The target is an attachment protein from Acetobacteraceae, possibly a single domain of it: MATQDPVIYVVADGEKARFLRLEGPQLRTIASFDLHKGSNAETDVGSIKAPRENPHEQLKEHFTRDLAGHINKAAQNSDVEGILLVAPAQALHEIREHLDKPTSKKLFKTVVKDLVNTPDHDLLKHLDRPETGWPELASV

The starting binder is a nanobody: QLQLVESGGGLVQAGGSMRLSCAASGTIEKKLAGWHRQAPGKQRELVAKIFFGKTYYDDSVKGRFTISRDNTKNTVYLQMNSLKVEDTAVYYCAAVDFQEGDRAYWGQGTQVTVSS

Here is the predicted structure of the unmutated complex.
């Protein structure tokens, strides 16, 4: 059996997210999600939602809820044992509210930062991993 | 504060086996746990570590030592087989808690002495 890093890394804000796995010394994006990925042609006529005072905030709330669903599905993968979630405080709060219990048990670390635009090769240095001491956890 | 207490050390003949236990005062399930050792006059070195289902071993102990854990008992084990005199050391349990600022906790150690 090939040994894989048991952690999936999720980097998100209210509009974008990336799922990553550690491959050697660096993270690699394996999936991406973007609130604005849909076609504008679909929004011209029949895709306009009922009015709300804050339509942009309504779209963000749906994104983080849908993202939590994708995280729940990813956590069902037997080779995913742990989840590290990186997001600004508001997005982090919303995502965590919609994680199911099995997924929440796998969530071992949260990082309150906006790193969605940070390239894969630069991510690890921003994740507040221990850089000193036992047992060289920065390489995990 | 997580407390770690090692047990199971003692005197064993070369070629023998011994199992060390590390009892934690709290949950270890989401923590990186492991064993280090320090021989007289040497620096402390990593022996083995476990994080969820992933293990790592120092080359000097691969194939002879096995790390495992029991999350229901909050206990980490080190099974040591085919012991050599050079395995003589104080063995320390350690754990890292990623949910409390990546804090590392150490036990006070247990002596393992391998006689020829």
């Amino acid at each position: 059996m090939a040994t894989q890093d048991p952690v999936i890394y999720v980097v998100a804000d209210g509009e974008k997210a990336r799922f990553l796995r550690l491959e050697g010394p660096q993270l690699r994006t394996i999936a991406s999600f973007d609130l604005h990925k849909g076609s504008n042609a679909e929004t011209d006529v029949g895709s306009i939602k009922a009015p709300r005072e804050n339509p942009h905030e309504q779209l963000k709330e749906h994104f983080t809820r849908d993202l939590a669903g994708h995280i729940n599905k990813a956590a069902q993968n037997s080779d995913v044992e742990g989840i590290l979630l990186v997001a600004p405080a508001q997005a982090l709060h919303e995502i965590r509210e919609h994680l199911d219990k099995p997924t929440s048990k796998k969530l071992f670390k949260t990082v309150v930062k906006d790193l969605v635009n940070t390239p894969d090769h630069d991510l690890l240095k921003h994740l507040d991993r221990p850089e000193t001491g036992w047992p060289e956890l920065a390489s995990v | 504060q997580l407390q770690l207490v090692e047990s199971g050390g003692g005197l064993v003949q070369a070629g023998g086996s011994m199992r060390l236990s590390c009892a934690a005062s709290g949950t270890i399930e989401k923590k990186l746990a492991g064993w280090h050792r320090q021989a007289p006059g040497k620096q402390r070195e990593l022996v083995a570590k476990i994080f969820f289902g992933k293990t790592y071993y120092d080359d000097s102990v691969k194939g002879r030592f096995t790390i495992s854990r029991d999350n229901t008992k909050n206990t980490v084990y080190l099974q040591m087989n085919s012991l050599k005199v050079e395995d003589t050391a104080v063995y320390y349990c350690a754990a890292v808690d990623f949910q409390e600022g990546d804090r590392a906790y150490w036990g006070q150690g247990t002596q393992v002495t391998v006689s020829s």

The site centers on two aromatic residues of the target. Around target F108, which lies in a loop, the binder places K30, F51, F52 and F98, while binder D102 forms a salt bridge with neighboring target K109. Target W134, in a helix, meets binder L32, H36 and A94. All structures and binding outcomes here are computed predictions, and none has been measured. Each round makes one swap in the best design so far, called the parent, and is compared with it.

Round 1 tries K54Y in CDR2, where the lysine rests against target P6. The swap is computed to be unfavorable. The variant cannot be placed on the target with confidence, so it is only a guess that a rigid ring suits this spot less than a flexible, charged chain.

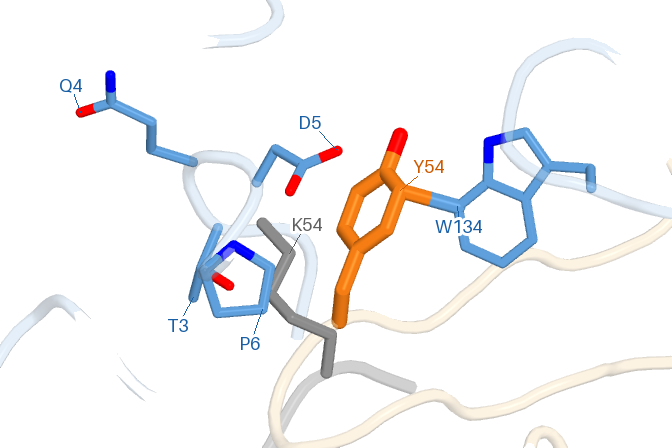
K54Y near target D5 and P6, with the old side chain in gray, the new one in orange and target residues in blue. The close-ups each come from a single predicted structure, whose polar contacts are dashed; only those that persist from model to model count as bonds in the text.

Round 2 makes F52I, replacing a CDR2 ring that lies against target E81, G82 and F108. The modelled interaction gets weaker, and no reliable pose emerges. Isoleucine is also hydrophobic, which suggests that size or shape matters here.

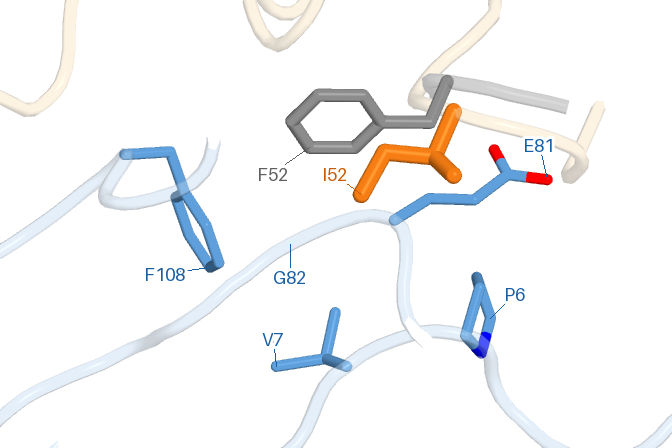
F52I with target E81, G82 and F108.

In round 3, G34N adds a side chain to a CDR1 glycine that only grazes target W134. The score is essentially unchanged, and the parent stays. In a shifted pose, N34 meets target T132, binder F51 reaches target P135, and binder V96 reaches target P130 and T132. Meanwhile binder K30 and L32 lose target F108 and P135, respectively, so gains and losses may cancel.

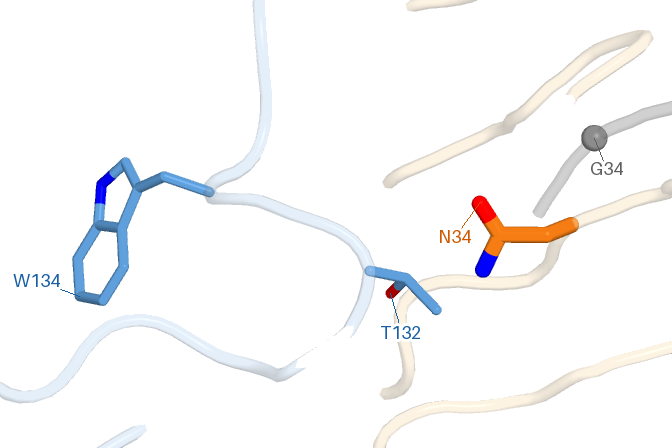
G34N beside target T132 and W134.

Round 4, F52K, puts lysine in place of the ring that touches target E81, G82 and F108. This variant is far inferior by the score and has no dependable pose. Any attraction to the acidic E81 apparently fails to repay the loss of the ring.

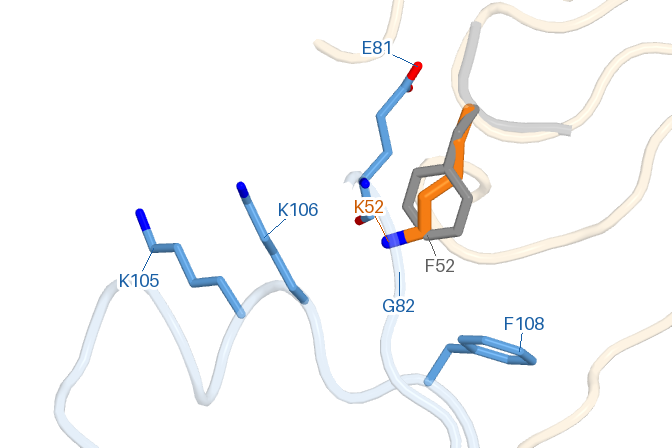
F52K, laid onto the parent's pose, with target E81, G82 and F108.

Round 5 tests K30Y in CDR1. The lysine hydrogen-bonds to the backbone of target K105 and L107 and leans on K105 and F108. The swap is computed to be unfavorable. Its binding geometry is uncertain, though the bulky ring may be hard to fit against this stretch of backbone.

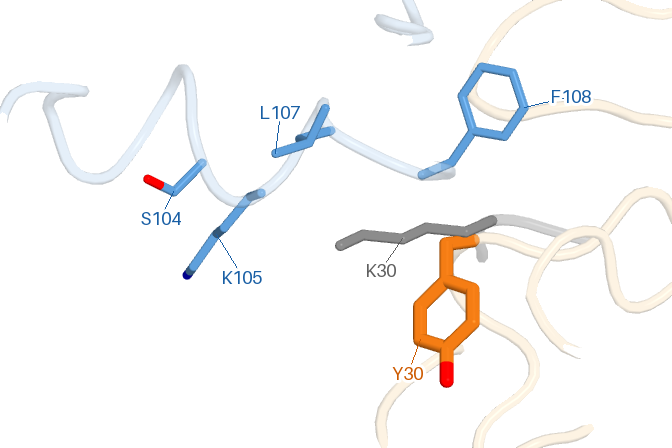
K30Y among target S104, K105, L107 and F108.

Round 6 brings F52R, again at the contact with target E81, G82 and F108. The modelled interaction gets much weaker, with no trustworthy placement. As with lysine, a long, charged chain seems a poor match for a patch that a nonpolar ring covers.

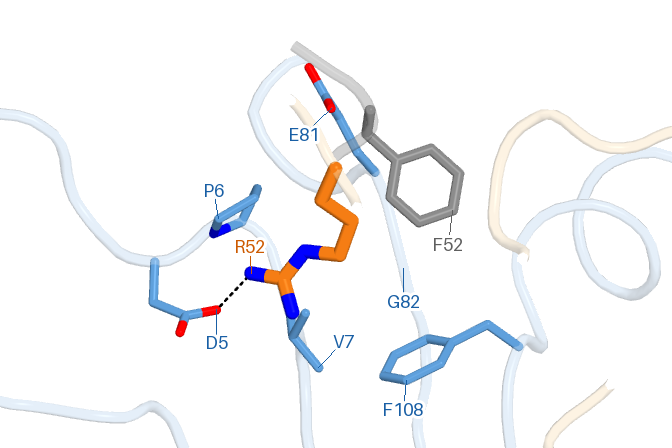
F52R with target P6, E81, G82 and F108.

Round 7 makes A104V in CDR3, where the alanine has no consistent contact with the target. The variant is superior by the score and becomes the parent. V104 touches target A138, probably because its extra methyl groups span a gap that alanine leaves open.

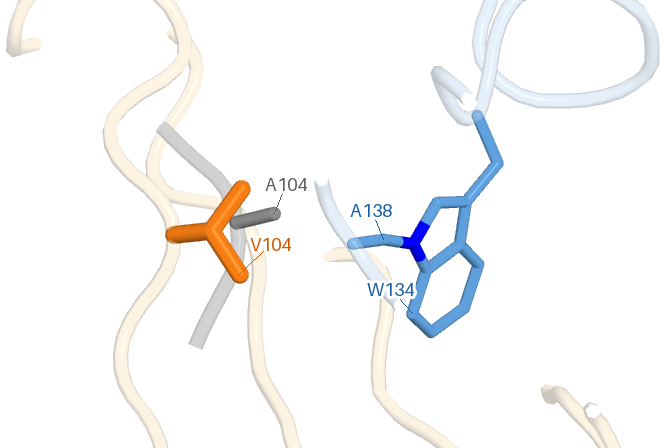
A104V near target W134 and A138.

Round 8 tries K30L. In this parent, the lysine hydrogen-bonds to the backbone of target S104 and L107 and touches K105 and F108. The modelled interaction holds about level, and the swap is not kept. L30 makes no lasting contact and the binder shifts: its K31 meets target F108 and its F52 meets target P6, while its F98 leaves target K109. The lysine's hydrogen bonds thus appear dispensable when neighbors can compensate.

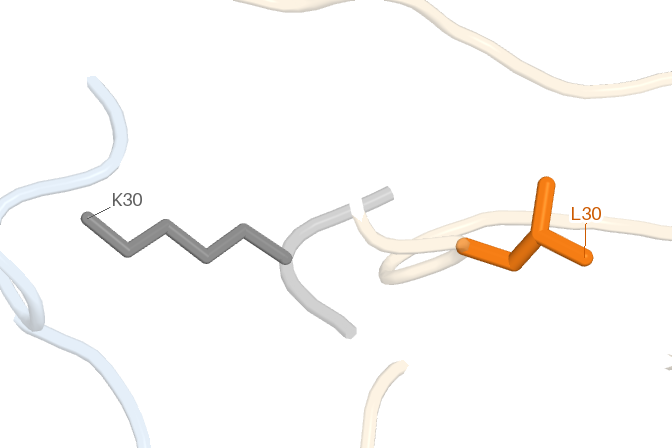
K30L, with the parent laid onto the new pose and no target residue close enough to draw.

In round 9, F98L replaces a CDR3 ring that contacts target F108, K109 and P130. The result is inferior by the score. No pose is convincing, but leucine plausibly covers less of this surface.

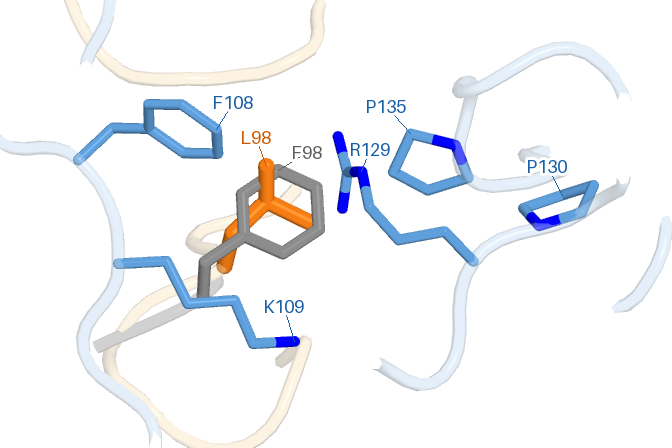
F98L with target F108, K109 and P130.

Round 10 makes Y56T, at a CDR2 tyrosine with no stable target contact. The swap is computed to be favorable and is carried forward. T56 has no stable contact either, but the pose shifts so that binder F52 reaches target P6 and binder K54 forms a salt bridge with target D5. The benefit looks indirect, with the smaller residue perhaps letting CDR2 settle differently.

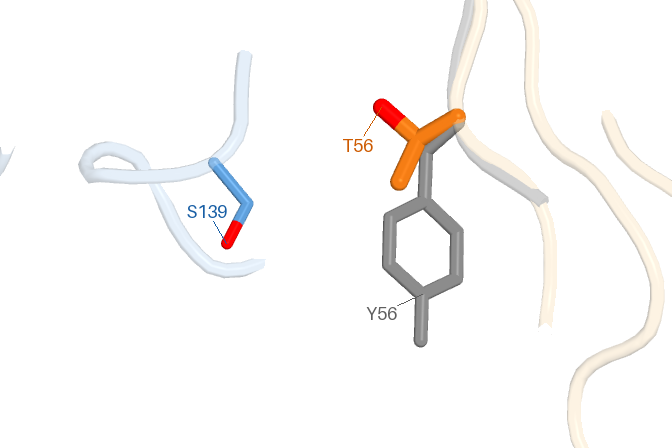
Y56T near target S139, with the parent laid onto the new pose.

Round 11 tests A33M in CDR1, where the alanine just brushes target W134. The modelled interaction gets stronger, so M33 joins the parent. Methionine also makes only glancing contact with W134, and the contacts do not explain the gain.

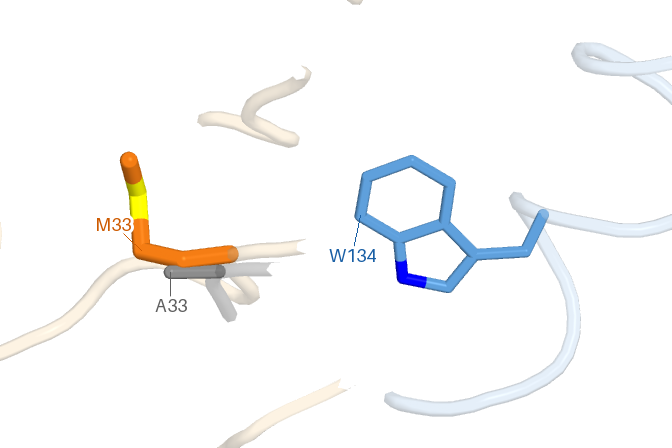
A33M beside target W134.

Round 12 applies F52L to a ring that now touches target P6, E81, G82 and F108. This is computed to be strongly unfavorable. Leucine keeps P6 and E81 but loses G82 and F108, and in the shifted pose binder K30 loses its hydrogen bond to the backbone of target L107. The ring likely helps hold the surrounding interface in register.

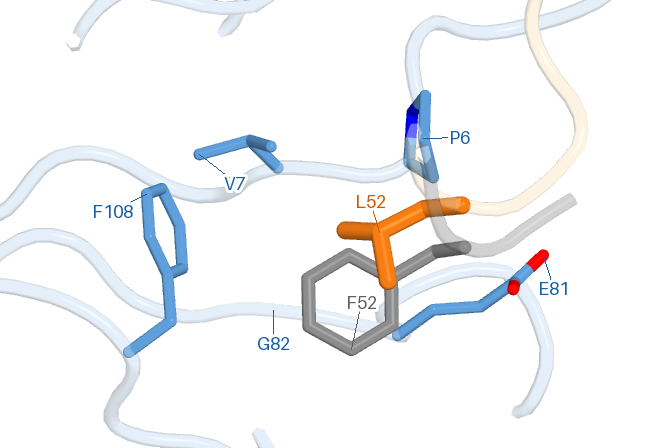
F52L with target P6, E81, G82 and F108.

Round 13 repeats F52I in the current parent, where the ring spans target P6, E81, G82 and F108. By the score, the variant is far inferior. Isoleucine retains only E81, supporting the idea that a branched aliphatic chain cannot stand in for a broad, flat face.

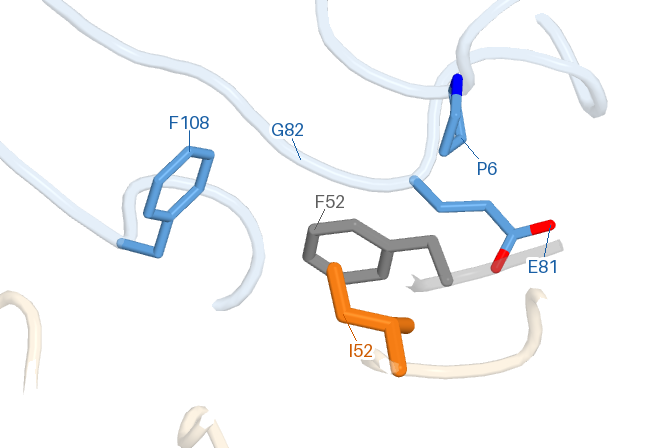
F52I among target P6, E81, G82 and F108.

Round 14 revisits F98L, with the ring still against target F108, K109 and P130. The modelled interaction becomes much weaker. Leucine holds only F108. Binder Q99 now touches that residue and hydrogen-bonds to its backbone, but this apparently cannot replace the ring's wider reach.

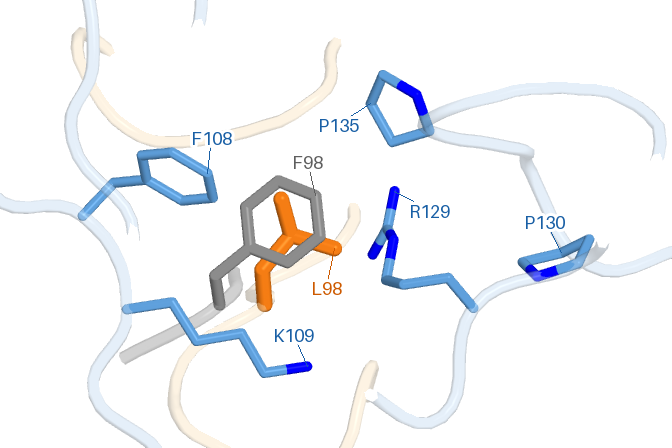
F98L near target F108, K109, R129 and P130.

Round 15 makes G53S in CDR2, where the glycine's backbone hydrogen-bonds to target E81. The swap is computed to be favorable and is kept. Serine preserves the backbone bond and adds one from its hydroxyl to the same glutamate, which probably accounts for the gain.

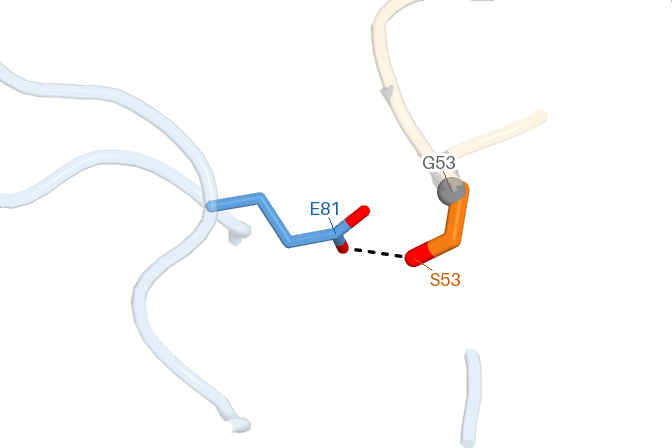
G53S beside target E81.

Round 16 tries A94F in CDR3, where the alanine sits against target W134. The variant is inferior by the score, so alanine stays. F94 finds no steady contact, the pose moves, and binder framework residues H36 and L46 both lose W134. The large ring likely crowds the space that receives the tryptophan.

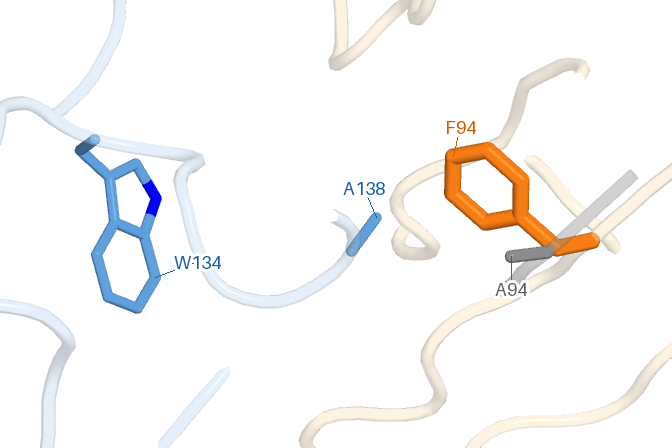
A94F near target W134 and A138.

The best design carries A33M, G53S, Y56T and A104V. It is far superior to the start by the score, and its interface is predicted with confidence.

Its sequence is: QLQLVESGGGLVQAGGSMRLSCAASGTIEKKLMGWHRQAPGKQRELVAKIFFSKTTYDDSVKGRFTISRDNTKNTVYLQMNSLKVEDTAVYYCAAVDFQEGDRVYWGQGTQVTVSS

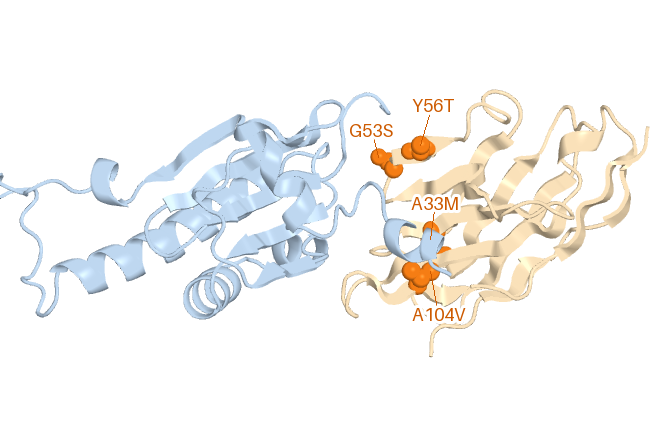
The whole final complex, with the target in pale blue, the binder in pale orange and side chains that differ from the start as orange spheres.

Against this target, the predictions favor aromatic rings around target F108. Binder F52 and F98 matter most clearly: aliphatic or positively charged replacements at 52, and leucine at 98, all weaken predicted binding. Binder F51 shares this patch but is untested. Nearby, binder position 30 accepts lysine or leucine, while tyrosine is disfavored.

Beside those rings, the models favor polar partners for the target's charges. Binder S53 hydrogen-bonds to target E81, binder K54 pairs with target D5, and the unvaried binder D102 pairs with target K109. Tyrosine at 54 is best avoided.

Target W134 is cradled by binder L32, H36, L46, K49, A94 and V96, and the predictions favor leaving it room with a small residue at 94. At the margins they prefer valine at binder position 104, which reaches target A138, along with threonine at 56 and methionine at 33, although these last two have little or no direct contact with the target.